The target is an HCP-like protein from Glomeraceae.

Target sequence: MEGIEMLKYAAENGLVMGQTFLGEAYERGQIGEKINDKEAIKFYFKAAKQNRGYYSHVAQLRLRDFRASNKILAGEEDIENVIKIYVEELKYYYDGKEKMLENIH

Starting nanobody, numbered sequentially like the target: QVQLQESGGGLEQPGGSLRLSCATSGVTVSSNDMGWYRQAPGKQRELVATFGGTRRPLYADFVEGRFTISRDNAKNTVYLQMNGLRPEDTAVYYCHAVRPRFKGFSYTEYWGQGTQVTVSS

In silico complex, binder last:
Amino acid sequence: MEGIEMLKYAAENGLVMGQTFLGEAYERGQIGEKINDKEAIKFYFKAAKQNRGYYSHVAQLRLRDFRASNKILAGEEDIENVIKIYVEELKYYYDGKEKMLENIH
Amino acid sequence: QVQLQESGGGLEQPGGSLRLSCATSGVTVSSNDMGWYRQAPGKQRELVATFGGTRRPLYADFVEGRFTISRDNAKNTVYLQMNGLRPEDTAVYYCHAVRPRFKGFSYTEYWGQGTQVTVSS
Repeated sequence: MEGIEMLKYAAENGLVMGQTFLGEAYERGQIGEKINDKEAIKFYFKAAKQNRGYYSHVAQLRLRDFRASNKILAGEEDIENVIKIYVEELKYYYDGKEKMLENIH
Repeated sequence: QVQLQESGGGLEQPGGSLRLSCATSGVTVSSNDMGWYRQAPGKQRELVATFGGTRRPLYADFVEGRFTISRDNAKNTVYLQMNGLRPEDTAVYYCHAVRPRFKGFSYTEYWGQGTQVTVSS
């Protein structure tokens, strides 16, 4: 439970890694002992929307999989745009390391 | 020290196959995200395939089921099986590793030197 609380704090502070990992925890049923695809999609969308770095791109691909399985309805324009940016036109490159919550070595 | 060393690139005909290997040290392939990127001349580097932990593999759309990422934990090696090769697959292919640092919610990326894949037109 402590690890999940850290993920929630990181996700609320806009950290892509925290958002993607929190989405993963919901998808895998690690929170509340039940798979929660709705919450997983929510946090994957937050990470994917930032379109920044490796974990944003992991989240974008996860959303594509959810769309393909009909767990994201057509007409959800903001999510569709994020998926389309990756699928159709966006090429991306990782640029390195970032400090997030603390200046730790 | 982390080192990623690719091999298995070369020249192929359309429809042919290649198997890329990435021998790693300093990072454990079972514990980190591992993947492959490619960069064609004049283009940006792009993700081909990635997986890590217990997550299922993720593939770029252009893969279209033709490539398979896999790993051998005992050899600390990651593979990319490339089938149905097309001229547009011509690129330098890079092994990629991501090591998360949970204390600071940061991560480090490592790259190999690349291996050339050329598919004749």

All structures and binding effects described here are predicted, and none has been measured.

## Round 1: G104Y/F105I

In the binder's CDR3, G104 makes no steady contact, while F105 rests against target M6, L7, A10, L15 and G18. Predicted affinity after G104Y/F105I stands about level with that of the running best, the starting design, which is retained. The pose shifts, Y104 finds no partner, and I105 keeps target M6, A10 and L15, suggesting that this hydrophobic patch tolerates a smaller side chain.

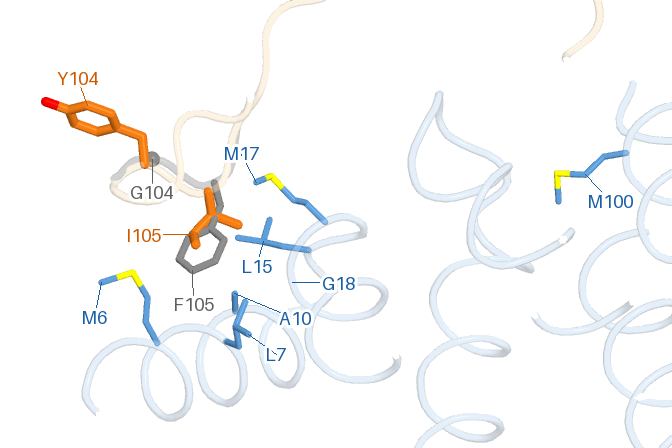
G104Y/F105I near target M6, A10 and L15, with old side chains gray, new ones orange and target residues blue. Each close-up shows one of several predicted models, with close polar atoms joined by dashes; the text counts only contacts that most of the models share.

## Round 2: F102E/Y107L

In CDR3, F102 contacts target M17 and F21, while Y107 lies against target Y54 and Y55 and hydrogen-bonds to the former's backbone. F102E/Y107L is predicted to render the binder far less potent at binding and is discarded. No reliable pose emerges. Placing a charge on a nonpolar surface or losing the tyrosine's ring and hydroxyl could each be responsible.

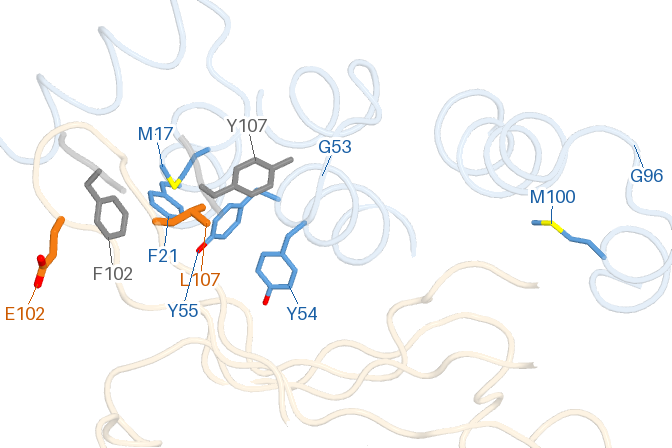
F102E/Y107L with target M17, F21, Y54 and Y55.

## Round 3: R55W/Y59F

In CDR2, R55 forms a salt bridge with target E24 but also presses against the like-charged target R62; Y59 grazes target L61. Taken together, the substitutions appear to favor binding in the model, giving a new running best. In a shifted pose, W55 lies against target E27 and R28, the F59 backbone hydrogen-bonds to target R64, and binder P100 reaches target M17 and F21. Relieved charge repulsion may contribute, although neither substitution is isolated.

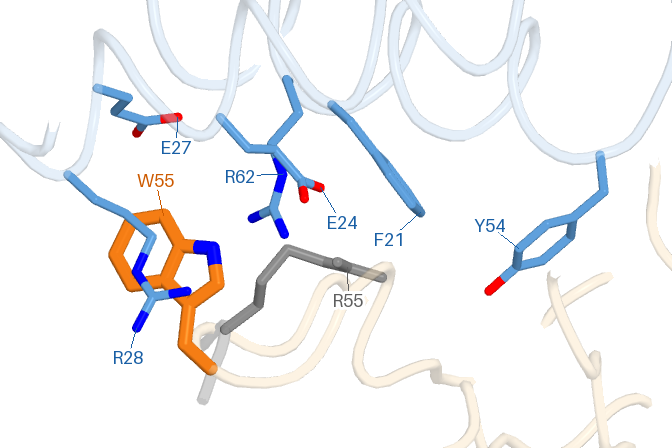
R55W with target E24, E27, R28 and R62.

## Round 4: S106G/E109I

In CDR3, S106 only brushes target M17, and E109 has no steady partner. S106G/E109I appears highly detrimental to predicted binding and is dropped. The complex cannot be modelled confidently, and the sparse original contacts do not explain why. Glycine might make the loop too flexible.

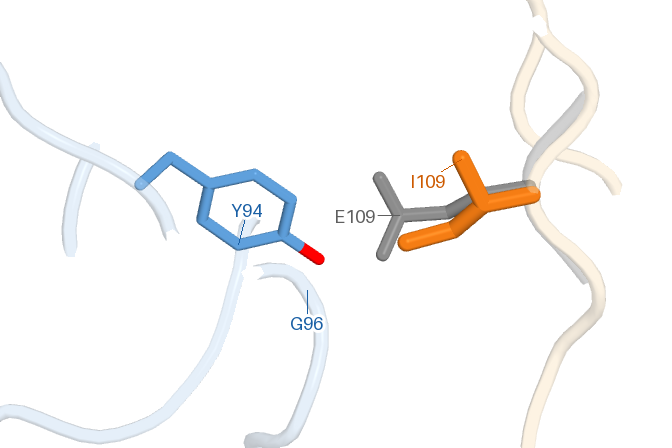
E109I laid onto the earlier pose, near target Y94 and G96.

## Round 5: L58I/F105I

L58 in CDR2 touches target V58, L61 and R62, while F105 in CDR3 covers the patch around target A10 and L15. It would seem that L58I/F105I leaves predicted affinity about where it was, so the running best stands. The pose shifts and I58 keeps the same partners, but I105 merely skims target M17. Full coverage of that patch therefore seems dispensable.

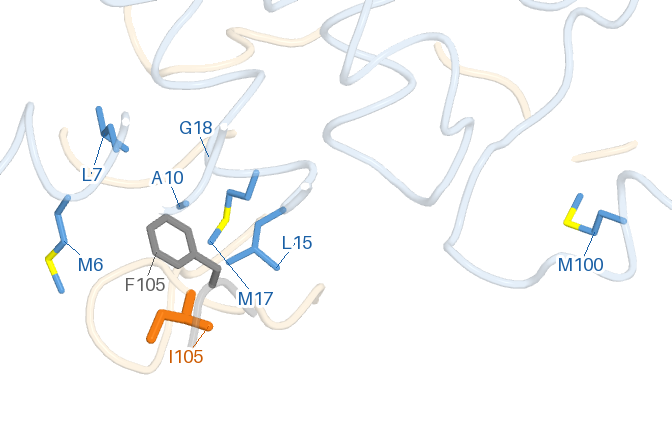
F105I with target M6, L7, A10, L15 and M17.

## Round 6: R101I/F102Y

In CDR3, R101 barely reaches target M17, and F102 sits against target M17 and F21. Computed affinity following R101I/F102Y turns out essentially unchanged, and the pair is not kept. I101 remains peripheral, Y102 has no steady contact, and binder P100 loses target M17 and F21. These contacts may add little, which would point toward Y107L or the introduced charge in round 2.

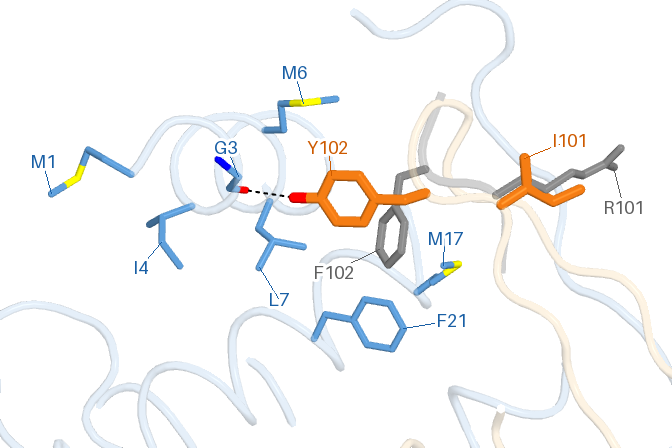
R101I/F102Y near target L7, M17 and F21.

## Round 7: D33S/R101Y

D33 in CDR1 contacts target Y54 and hydrogen-bonds to target Y55, while R101 in CDR3 lies at the edge of target M17. Predicted affinity after D33S/R101Y stands far below that of the running best, which is retained. The binder docks differently, with S33 disengaged and Y101 against target E98. The new ring may encourage this other arrangement, but the two effects are not separated.

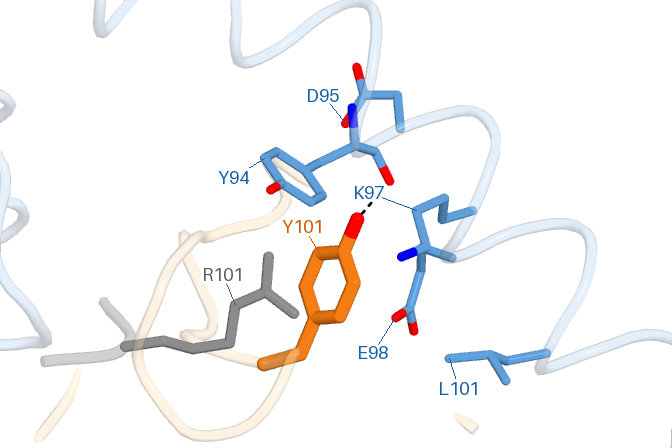
R101Y near target Y94 and E98, with the old binder laid onto the new pose.

## Round 8: D33S/L58I

This round pairs substitutions at D33, beside target Y54 and Y55, and L58, against target V58, L61 and R62. D33S/L58I is predicted to render the binder more potent at binding and becomes the running best. S33 stays against target Y54, which binder T50 now also touches, while I58 keeps target L61 and R62. Since L58I was part of a neutral pair, the smaller, uncharged serine may be helping. The round 7 loss now looks more attributable to R101Y.

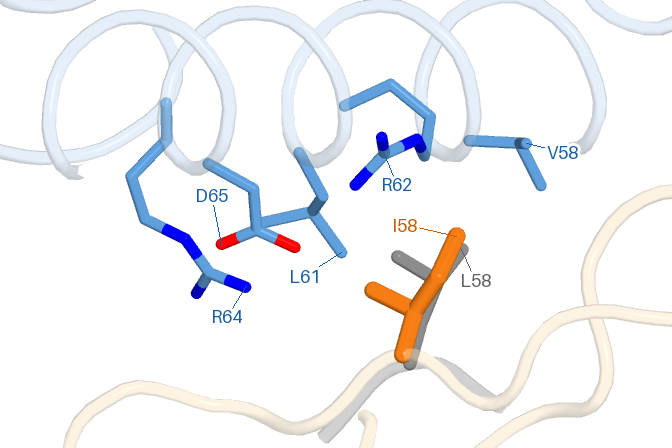
L58I with target V58, L61 and R62.

## Round 9: S33V/G52K

S33 in CDR1 rests on target Y54, and G52 in CDR2 lies just within reach of target E24, Y54 and V58. Taken as a pair, S33V/G52K appears to disfavor binding in the model and is set aside. V33 still touches target Y54, but K52 only grazes target F21 and E24, forming no salt bridge. The lysine may be awkward to accommodate, or the serine hydroxyl may be missed.

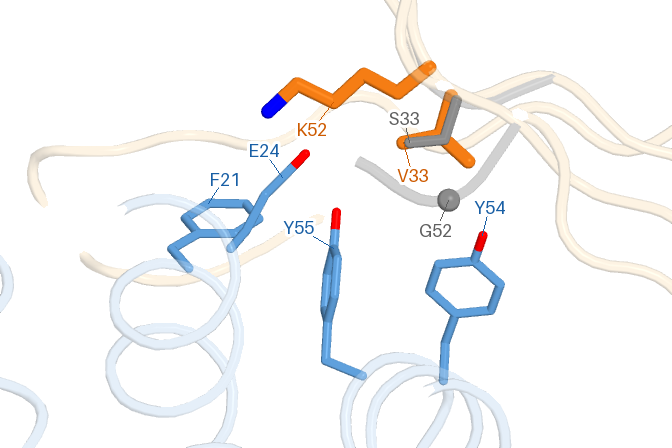
S33V/G52K near target F21, E24 and Y54, with the old binder laid onto the new pose.

## Round 10: T54Y/I58R

In CDR2, T54 lightly touches target F21, E24 and R28, while I58 leans on target L61 and R62. T54Y/I58R appears severely detrimental to predicted binding and is rejected. No dependable pose is found. Arginine would bring positive charge beside target R62, where uncharged leucine and isoleucine both fit, and the bulky tyrosine could also crowd the interface.

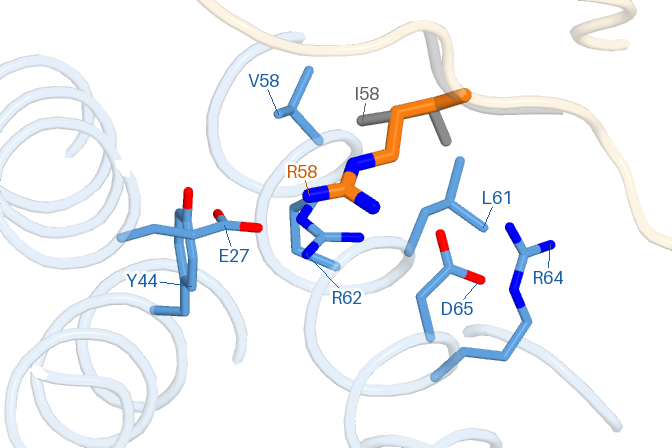
I58R laid onto the earlier pose, near target L61, R62 and R64.

## Round 11: S31T/R56F

S31 in CDR1 has no steady contact. R56 in CDR2 forms a salt bridge with target E27 but lies against the positive target R62. It would seem that S31T/R56F leaves predicted affinity higher, and this becomes the running best. F56 spreads across target E24, E27, R28 and R62, and new hydrogen bonds join binder S33 to target Y55 and the binder G52 backbone to target Y54. As T31 makes no steady contact, the likelier contributor is F56, whose ring can cover charged side chains without repulsion.

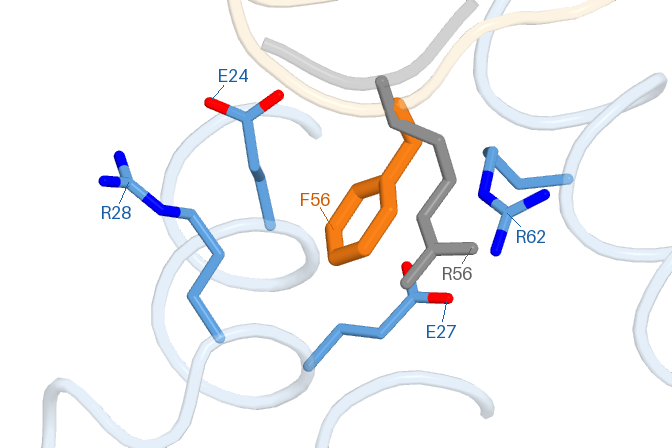
R56F with target E24, E27, R28 and R62.

## Round 12: W55N/E109L

W55 in CDR2 covers target E24 and R28, with a backbone hydrogen bond to the former. E109 in CDR3 now touches and hydrogen-bonds to target Y94. Computed affinity following W55N/E109L turns out much lower, so neither substitution is kept. The pose is too uncertain to read. Asparagine lacks the indole's broad surface, and leucine cannot make the glutamate's hydrogen bond. Both aliphatic replacements of E109 accompany large losses, though neither is tested alone.

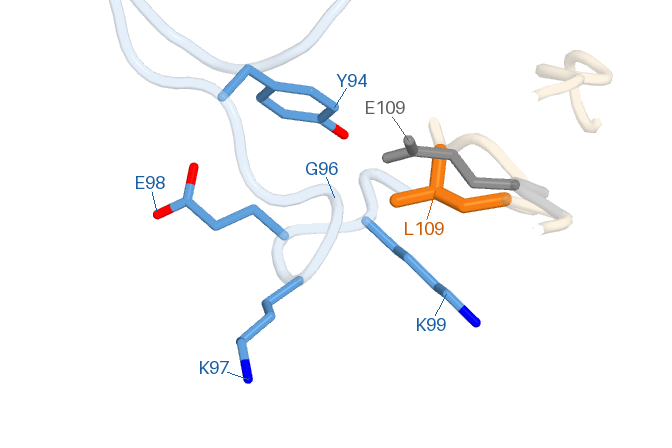
E109L laid onto the earlier pose, near target Y94 and G96.

## Round 13: G53R/Y107T

G53 in CDR2 skirts target F21, E24, Y55 and V58. Y107 in CDR3 contacts target M17, Y54 and Y55 and hydrogen-bonds to the target Y54 backbone. Predicted affinity after G53R/Y107T stands far below that of the running best, which remains in place. T107 keeps only target Y55, R53 finds no steady partner, and neighboring binder G52 and T54 lose contacts. As in round 2, the tyrosine seems hard to replace, although arginine may also disturb CDR2.

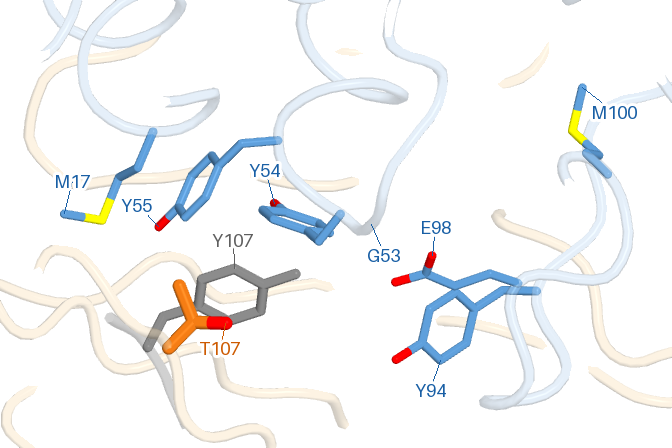
Y107T with target M17, Y54 and Y55.

## Round 14: V98L/P100F

In CDR3, V98 sits against target Y54 and Y55, and P100 against target M17 and F21. V98L/P100F is predicted to render the binder neither more nor less potent at binding and is not adopted. Both larger residues keep the same partners, but binder F102 loses target M17 and F21. One phenylalanine apparently takes over from another, with little net gain.

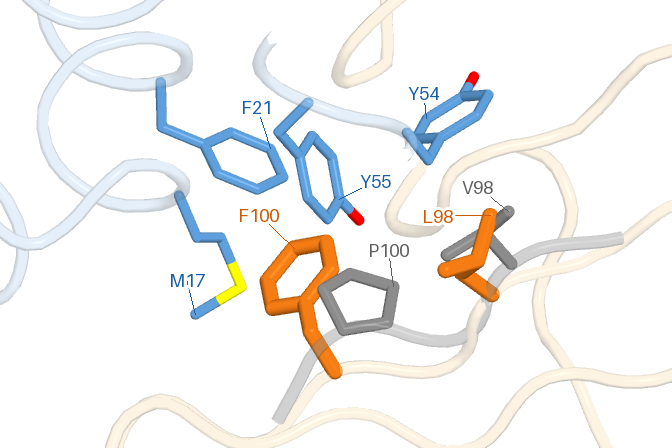
V98L/P100F with target M17, F21, Y54 and Y55.

## Round 15: G52V/F56L

In CDR2, the G52 backbone hydrogen-bonds to target Y54, and F56 spans target E24, E27, R28 and R62. Taken together, G52V and F56L appear to disfavor binding strongly in the model and are discarded. V52 touches target V58 but lacks the hydrogen bond, L56 has no steady contact, and binder T54 loses target F21 and E24. Leucine may be a poor stand-in for the flat ring, and, as in round 9, position 52 may have little room for a side chain.

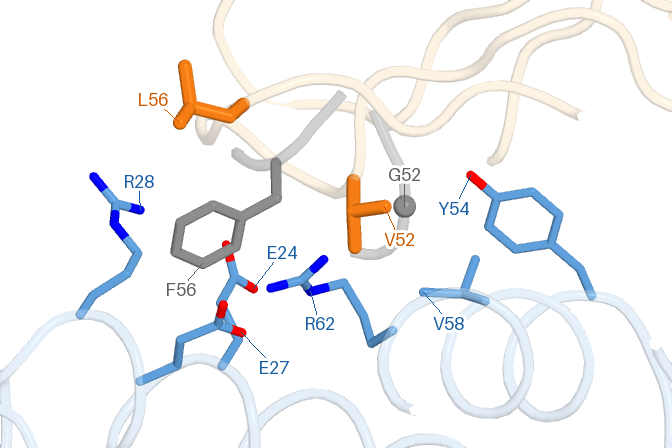
G52V/F56L with target E24, E27, R28, Y54 and R62.

## Round 16: F59Y/H96V

The backbone of F59 in CDR2 hydrogen-bonds to target R64, while H96 in CDR3 contacts target Y54. F59Y/H96V appears very detrimental to predicted binding and is dropped. The pose shifts, V96 disengages, and Y59 only brushes target L61. Because the starting design accommodates Y59, losing the histidine ring may matter more, though the pair does not establish this.

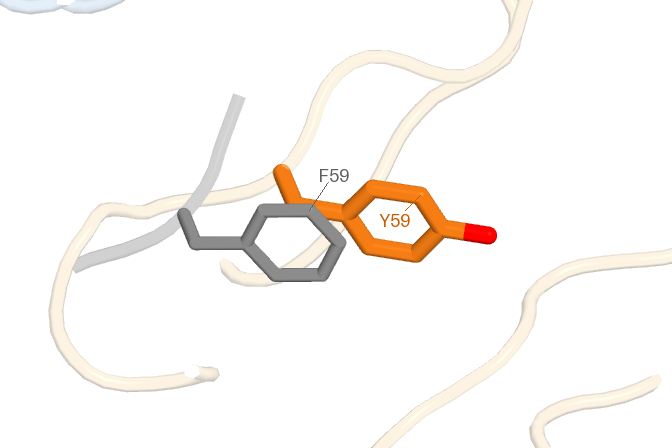
F59Y, with no target residue close enough to be drawn.

## What the predictions favor

The best design overall comes from round 11 and carries S31T/D33S/R55W/R56F/L58I/Y59F. It has a confidently modelled interface and is predicted to bind far better than the starting design.

Final sequence: QVQLQESGGGLEQPGGSLRLSCATSGVTVSTNSMGWYRQAPGKQRELVATFGGTWFPIFADFVEGRFTISRDNAKNTVYLQMNGLRPEDTAVYYCHAVRPRFKGFSYTEYWGQGTQVTVSS

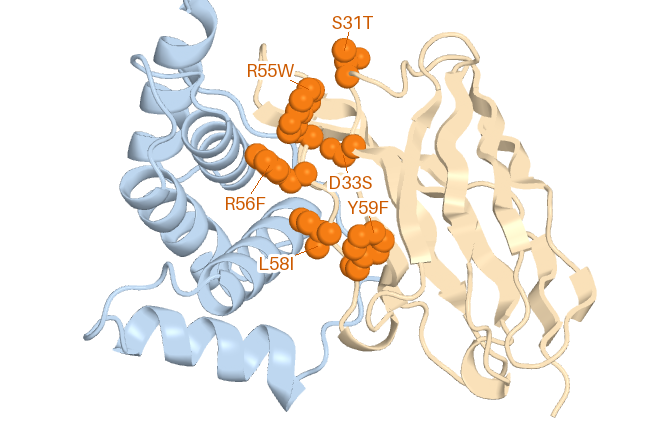
The final complex, with the target pale blue, the binder pale orange and the side chains that differ from the start as orange spheres.

Because every round changes two residues, preferences at single positions remain inferences. Target Y54 and Y55 appear to anchor the interface, and the predictions favor surrounding them with a small polar residue at binder position 33, histidine at 96, an aliphatic residue at 98 and tyrosine at 107. Over the charged surface of target E24, E27, R28 and R62, they favor aromatic rings at binder positions 55 and 56, with an aliphatic residue at 58 against target L61. Binder E109 seems worth keeping beside target Y94, whereas the hydrophobic contacts of binder positions 100, 102 and 105 are more forgiving.

The predictions argue against positive charge near target R62, side chains in place of binder G52 and G53, and smaller residues at binder positions 55, 56, 96 and 107. They also caution against tyrosine at binder positions 54 and 101 and glutamate at 102.